The target was a response regulator from Xanthomonadaceae.

Target sequence: MKAQLLFVDDEEALRSLMAEALADHGYEVTTAPNGREALLLLRSKRRFVIVITDFSMPEGVSGLDVIMEATRAQPEARLVVASGLSRSQLPPFPPAVTFVPKPYRLEQLVAAIEHGVPRDPHGIAPSGR

Starting minibinder sequence: SAARRRRRERLIRILRKVIARLQRSPPFTRRDLLDTLRTFYYYFFGDDDDITLEDLERFVERQ

All structures and binding effects described here were predicted by computation, and none was measured in a laboratory.

## Round 1: p.Glu61Asn

The swap p.Glu61Asn removed a negative charge from binder helix 3, where Glu61 had no lasting contact with the target. With it applied, binding was predicted to be maintained. Asn61 was also out of contact, which probably explained the indifference. The starting design remained the template, the best design so far and the basis for the next swap.

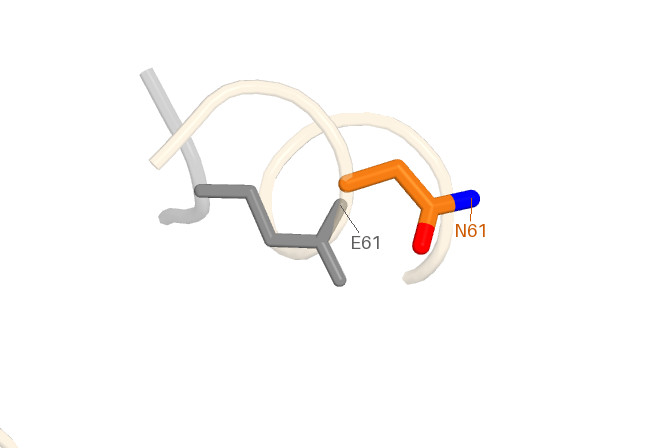
The binder's p.Glu61Asn swap, with the old binder laid onto the new pose, the old side chain gray and the new one orange; target residues, blue in close-ups, were too distant to be drawn. These views use one predicted model apiece and draw its polar contacts as dashes; the text follows the consensus of the predictions, so the two can differ.

## Round 2: p.Leu11Lys/p.Phe44Leu

Binder Leu11, in helix 1, only grazed target Leu106, whereas Phe44, in helix 2, lay against target Leu17, Met18, Ala21 and Leu106. Introduced into the template, p.Leu11Lys/p.Phe44Leu impaired predicted binding and was dropped.

Lys11 formed a salt bridge with target Glu107, while binder Arg7 lost its own. Leu44 reached only target Leu17 and Leu106, and neighboring helix 2 contacts shifted. Poorer coverage of this hydrophobic patch was a plausible cause, but neither swap was tested alone.

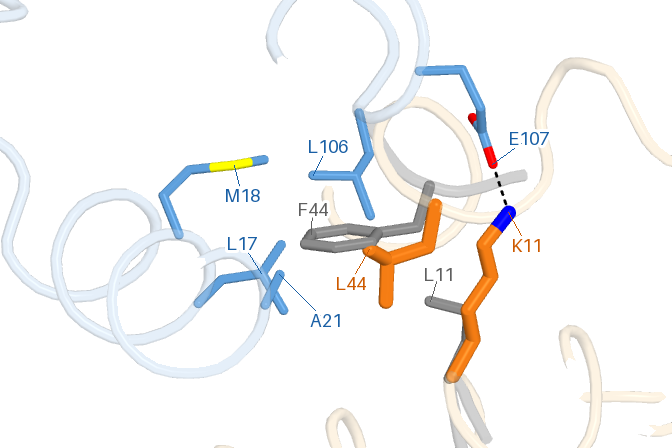
The binder swaps p.Leu11Lys/p.Phe44Leu, with target Leu17, Met18, Ala21, Leu106 and Glu107.

## Round 3: p.Lys17Met

Lys17, in binder helix 1, rested against target Glu20 and formed a salt bridge with it. The p.Lys17Met mutant was expected to bind far less avidly than the template and was discarded.

Met17 touched target Glu20 and Leu17, and binder Leu22 lost contact with target Glu12. Methionine resembles lysine in length but is uncharged, so the extra packing apparently could not replace the ion pair.

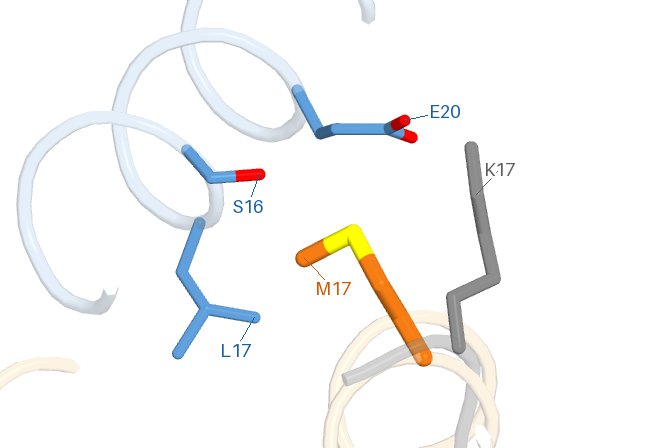
The binder's p.Lys17Met swap near target Ser16, Leu17 and Glu20, with the old binder laid onto the new pose.

## Round 4: p.Phe40Val

The swap p.Phe40Val shrank a binder helix 2 residue that leaned on target Leu17. It lowered the computed affinity, so Phe40 stayed.

Val40 still met target Leu17, but binder Thr39 no longer did, and binder Tyr42 lost its backbone hydrogen bond to target Arg105. Gains elsewhere, including a salt bridge from binder Asp47 to that arginine, did not compensate. Valine, small and less suited to helices, may have altered how helix 2 was seated.

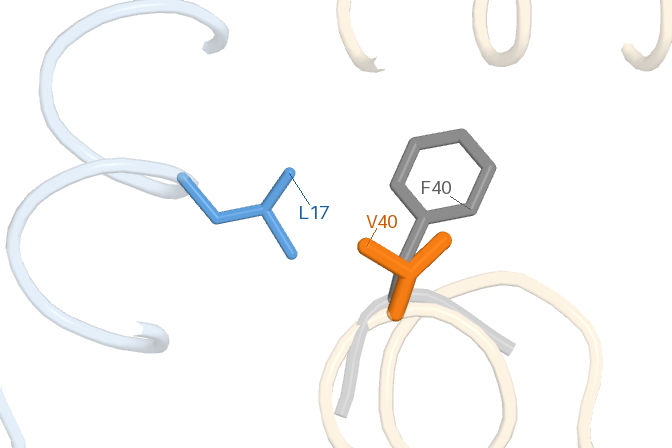
The binder's p.Phe40Val swap beside target Leu17.

## Round 5: p.Lys17Arg/p.Glu61Arg

Arginine replaced both binder Lys17, the partner of target Glu20, and binder Glu61, outside the interface. With p.Lys17Arg/p.Glu61Arg applied, modelled binding was about the same, and the template stood.

Arg17 preserved the packing and salt bridge with target Glu20, Arg61 stayed clear of the target, and binder Thr36 gained contact with target Leu17. Set beside the methionine result, this suggested that position 17 needed a positive charge.

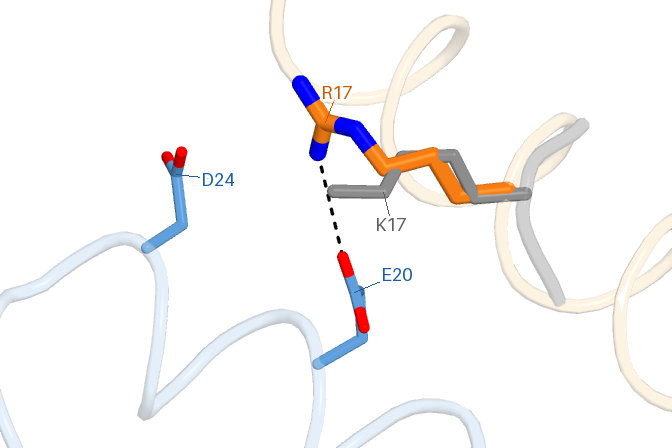
The binder's p.Lys17Arg swap, with target Glu20 and Asp24.

## Round 6: p.Tyr42Gln

Tyr42, in binder helix 2, made a backbone hydrogen bond to target Arg105. Placed in the template, p.Tyr42Gln boosted predicted binding, and the mutant became the new template.

Gln42 settled against target Pro103, and the hydrogen bond was gone. The slimmer, more flexible glutamine may have fitted beside this target loop more easily than an aromatic ring.

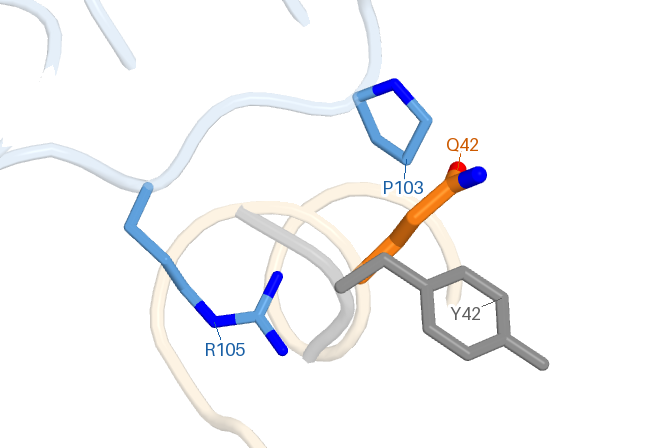
The binder's p.Tyr42Gln swap, with target Pro103 and Arg105.

## Round 7: p.Arg7Lys/p.Gln42Phe

Arg7, in binder helix 1, formed a salt bridge with target Glu107, while binder Gln42 touched target Pro103. The p.Arg7Lys/p.Gln42Phe mutant was expected to bind less avidly than the template and was not kept.

Lys7 retained the salt bridge, but Phe42 left target Pro103 and merely brushed target Tyr104. This was consistent with a ring fitting poorly at position 42, although the lysine could have contributed.

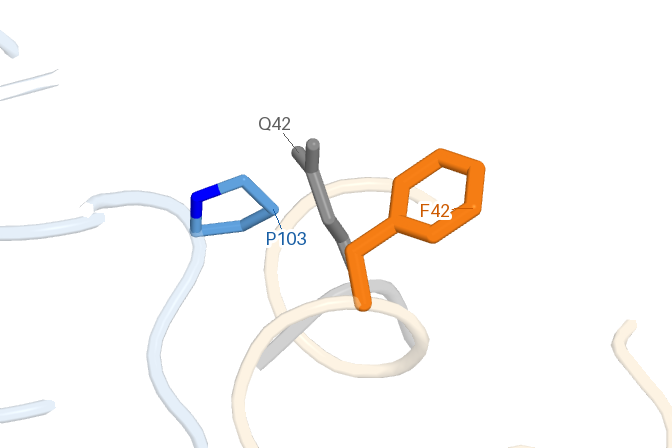
The binder's p.Gln42Phe swap beside target Pro103.

## Round 8: p.Phe44Ser

The swap p.Phe44Ser removed the binder ring that covered target Leu17, Met18, Ala21 and Leu106. Its effect was to lower predicted affinity, and the template was retained.

Ser44 lost all those contacts and only skimmed target Arg105. A small polar side chain presumably left the hydrophobic patch uncovered.

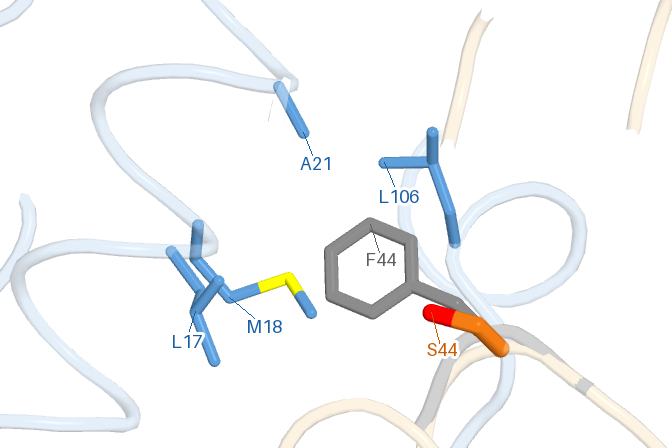
The binder's p.Phe44Ser swap, with target Leu17, Met18, Ala21 and Leu106.

## Round 9: p.Leu11Asp/p.Tyr43Asp

Binder Leu11 lightly touched target Leu106. Tyr43, in binder helix 2, nestled among target Leu14, Met18, Pro103 and Tyr104, and its backbone was hydrogen-bonded to that of target Leu106. With p.Leu11Asp/p.Tyr43Asp applied, predicted binding was greatly reduced, and both swaps were rejected.

The mutant could not be placed reliably on the target, so its contacts were unknown. Putting a short, charged residue in the tyrosine's largely nonpolar site was probably costly, but Asp11 might also have been repelled by target Glu107.

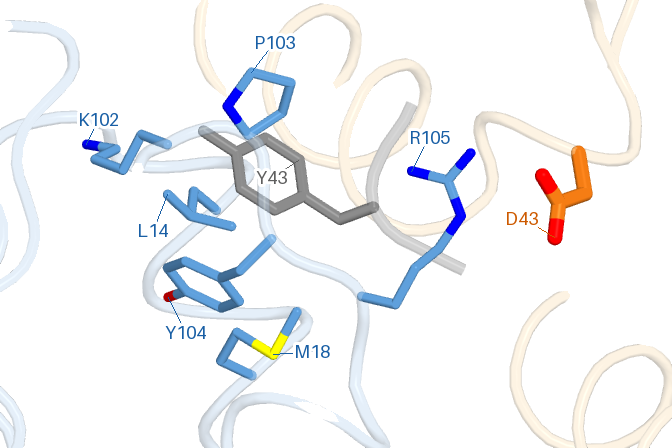
The binder's p.Tyr43Asp swap, with the variant laid onto the earlier design's pose near target Leu14, Met18, Lys102, Pro103, Tyr104 and Arg105.

## Round 10: p.Lys17Arg

Binder Lys17, still paired with target Glu20, was now changed to arginine on its own. Introduced into the template, p.Lys17Arg did not appreciably alter modelled binding, so lysine stayed.

Arg17 formed salt bridges with both target Glu20 and Asp24. The added pairing apparently offered little, perhaps because water competes strongly for charged groups on a protein surface.

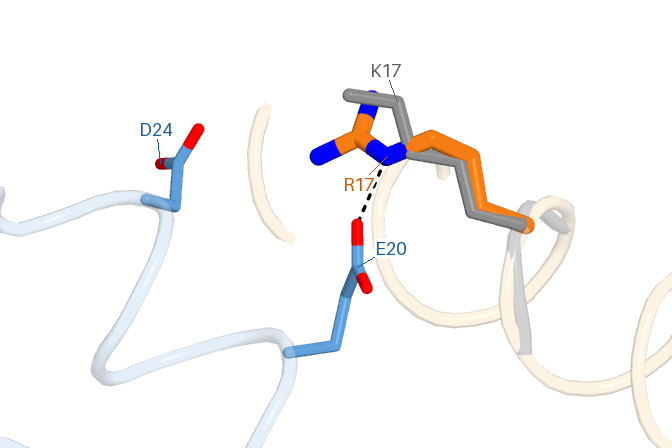
The binder's p.Lys17Arg swap near target Glu20 and Asp24.

## Round 11: p.Arg21Asn/p.Phe45Arg

In this template, Arg21 of binder helix 1 just grazed target Ser16, and the binder's loop residue Phe45 made a backbone hydrogen bond to target Arg105. The p.Arg21Asn/p.Phe45Arg mutant was expected to bind much as the template did and was not adopted.

Asn21 had no persistent contact, and Arg45 only brushed target Arg105. Neither original side chain therefore seemed essential.

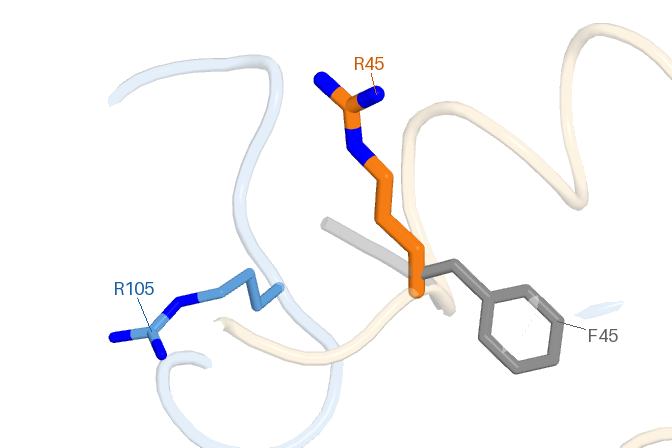
The binder's p.Phe45Arg swap beside target Arg105.

## Round 12: p.Ile12Leu/p.Tyr41Lys

The swaps p.Ile12Leu/p.Tyr41Lys altered residues in binder helices 1 and 2, neither in steady contact with the target. Together they raised the computed affinity, and both entered the template.

Leu12 and Lys41 also stayed off the target, so the contacts did not explain the gain. An effect on the binder's own fold was possible, but neither swap could be credited individually.

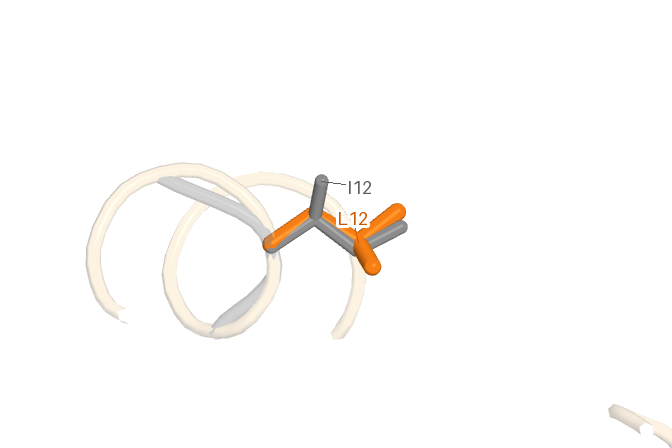
The binder's p.Ile12Leu swap, with no target residue near enough to be drawn.

## Round 13: p.Ile14Lys

Ile14, in binder helix 1, lay against target Glu20, Ala21 and Asp24. With p.Ile14Lys applied, predicted binding was sharply reduced, and isoleucine was kept.

Lys14 touched the same residues and formed a salt bridge with target Asp24, but binder Arg10 lost its bridge to that aspartate. Binder Thr36 also shifted from target Leu17 to Ala13. The swap seemed to trade one ion pair for another while partly burying a charge beside nonpolar target Ala21.

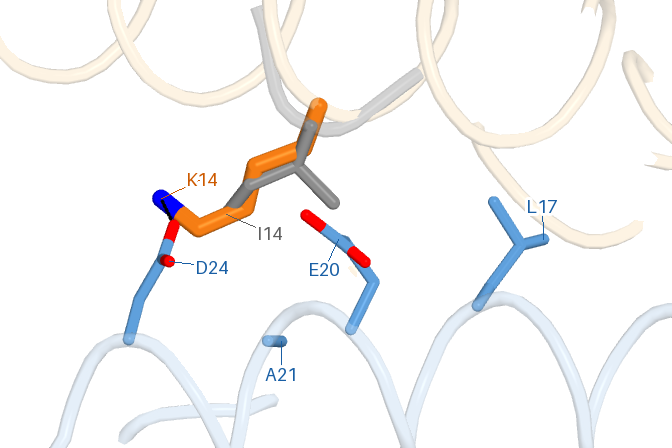
The binder's p.Ile14Lys swap, with target Leu17, Glu20, Ala21 and Asp24.

## Round 14: p.Leu11His/p.Leu22Phe

In binder helix 1, Leu11 skimmed target Leu106 and Leu22 rested on target Ser16. Placed in the template, p.Leu11His/p.Leu22Phe left modelled binding essentially unaltered and was not carried forward.

His11 pressed against target Leu106 and hydrogen-bonded to target Glu107, while Phe22 spanned target Glu12 and Ser16. Binder Thr36 lost target Leu17. The new contacts may have been too peripheral to matter, or were offset by that loss.

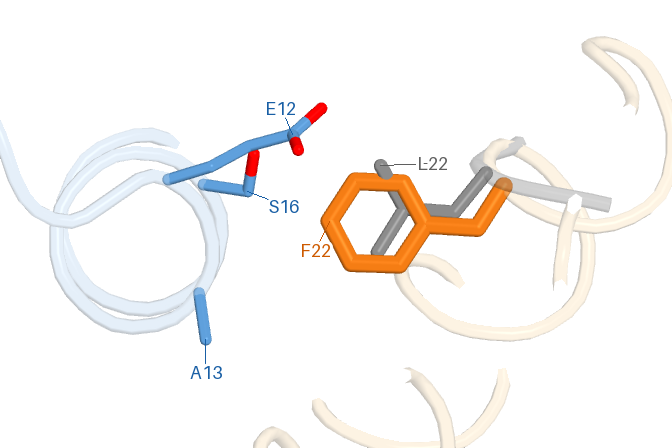
The binder's p.Leu22Phe swap, with target Glu12, Ala13 and Ser16.

## Round 15: p.Ile14Val

Binder Ile14, seated on target Glu20, Ala21 and Asp24, was shortened by one carbon. The p.Ile14Val mutant was expected to bind about as avidly as the template, which stayed unchanged.

Val14 kept target Glu20 and Ala21 but no longer reached Asp24, and binder Leu22 picked up target Glu12. The contrast with lysine suggested that nonpolar character mattered more here than exact size.

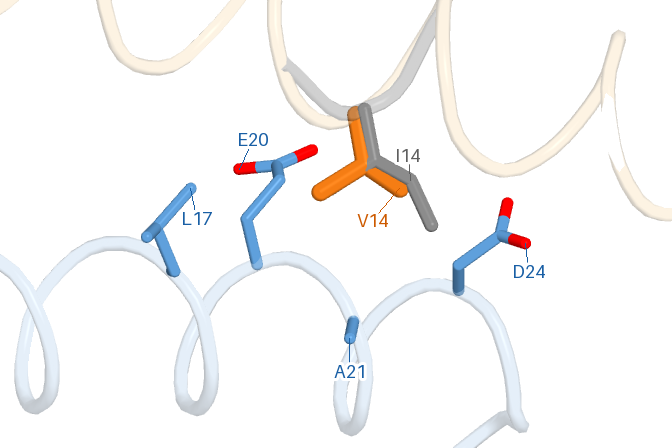
The binder's p.Ile14Val swap, with target Leu17, Glu20, Ala21 and Asp24.

## Round 16: p.Thr36Val/p.Gly46Pro

Thr36, in binder helix 2, touched target Leu17, and Gly46, in a binder loop, scarcely reached target Arg105. The p.Thr36Val/p.Gly46Pro pair kept predicted affinity about level and was set aside.

Val36 met target Ala13 and Leu17, and Pro46 lay against target Arg105. However, binder Tyr43 lost its backbone hydrogen bond with target Leu106, which may have cancelled the benefit of the added packing.

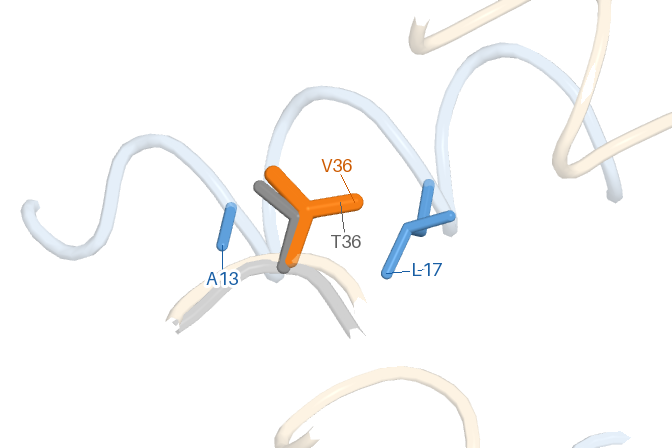
The binder's p.Thr36Val swap, with target Ala13 and Leu17.

## Round 17: p.Leu22Phe

Binder Leu22, resting on target Ser16, was next enlarged without an accompanying swap. With p.Leu22Phe applied, computed binding was maintained, and the template stood.

Phe22 covered target Glu12, Ala13 and Ser16, but binder Thr36 lost target Leu17, and binder Arg7 came near the similarly charged target Arg105. A larger ring on this mostly polar surface apparently brought no net benefit.

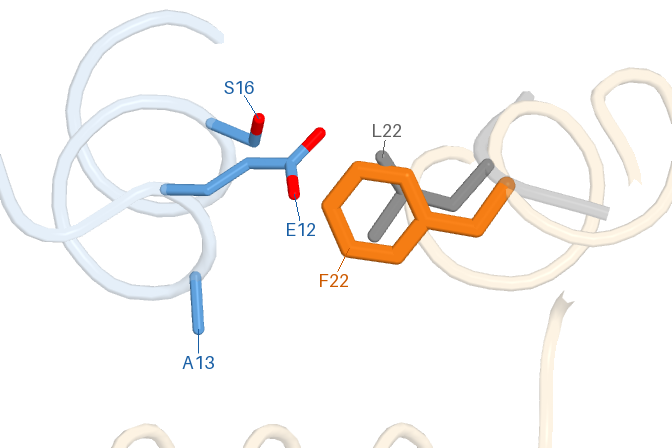
The binder's p.Leu22Phe swap near target Glu12, Ala13 and Ser16.

## Round 18: p.Gln42Leu

Binder Gln42 lay against target Pro103. Introduced into the template, p.Gln42Leu made little difference to predicted binding, so glutamine remained.

Leu42 held the same contact. Position 42 thus seemed to suit a medium-sized, nonaromatic side chain, whether polar or not.

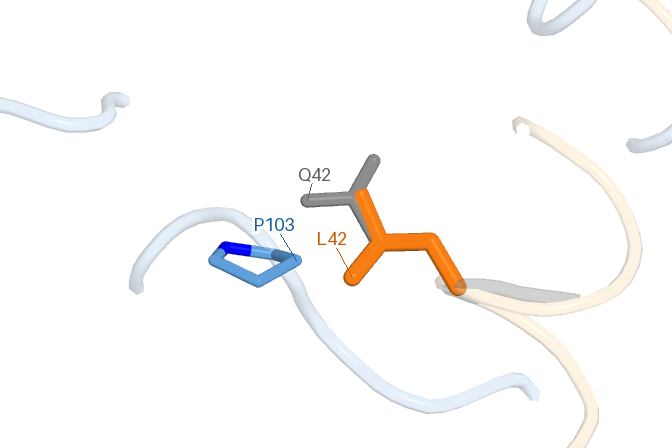
The binder's p.Gln42Leu swap beside target Pro103.

## Round 19: p.Lys17Arg/p.Phe28Met

Binder Lys17 was paired with target Glu20, whereas Phe28, in a binder loop, had no lasting target contact. The p.Lys17Arg/p.Phe28Met mutant was expected to bind less avidly than the template and was discarded.

Arg17 bridged to target Glu20 and Asp24, Met28 stayed off the target, and binder Thr36 lost target Leu17. Because arginine had been tolerated in earlier templates, suspicion fell on Met28, perhaps through weaker support of the binder's fold, but that swap was never isolated.

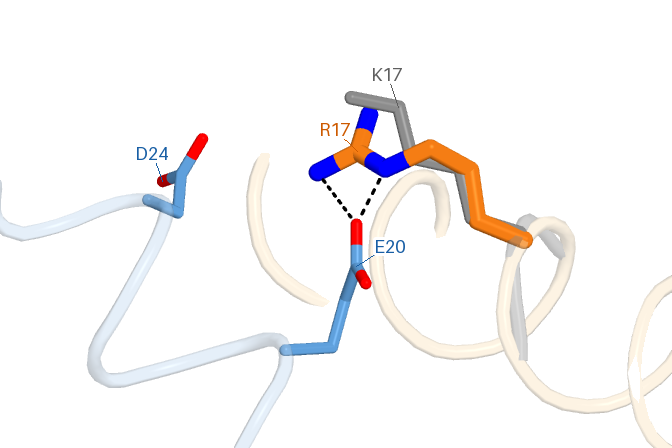
The binder's p.Lys17Arg swap alongside target Glu20 and Asp24.

## The final design and its lessons

The best design was the template from round 12, carrying p.Ile12Leu/p.Tyr41Lys/p.Tyr42Gln. It was predicted to bind far better than the starting design, and its interface was modelled with confidence.

Final minibinder sequence: SAARRRRRERLLRILRKVIARLQRSPPFTRRDLLDTLRTFKQYFFGDDDDITLEDLERFVERQ

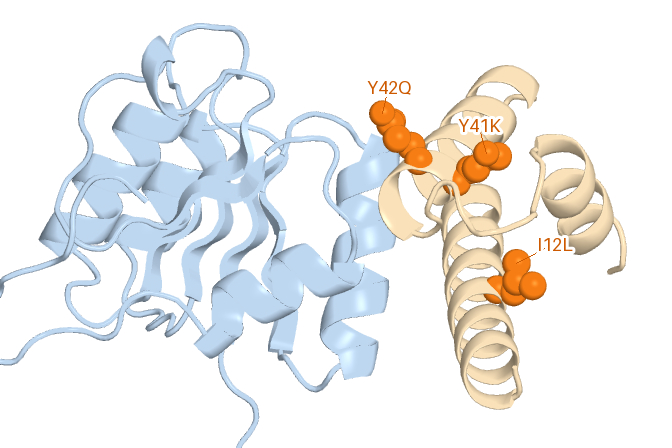
The whole final complex, with the target pale blue, the binder pale orange and the side chains that differ from the start shown as orange spheres.

The predictions favored a binder that covered the target's hydrophobic patch with large side chains from helix 2. Binder Phe40 lay on target Leu17, Phe44 spanned target Leu17, Met18, Ala21 and Leu106, and Tyr43 sat among target Leu14, Met18, Pro103 and Tyr104. Binder Val18, Thr36 and Thr39 completed the packing around target Leu17. Beside target Pro103, binder position 42 did best with glutamine or leucine.

Along helix 1, the predictions favored lysine or arginine at position 17, facing target Glu20, and isoleucine or valine at position 14, over target Ala21. Binder Arg7, Arg10 and Arg21 paired with target Glu107, Asp24 and Glu20, respectively, although Arg21 appeared replaceable. Away from the interface, binder Leu12 and Lys41 were favored as a pair, and Phe28 seemed worth keeping.

The changes to avoid, on these predictions, were removing the binder's charge at position 17, adding one at position 14, shrinking the aromatic residues at 40, 44 and probably 43, and placing a ring at 42. Extra contacts at the rim brought no clear gain in predicted binding.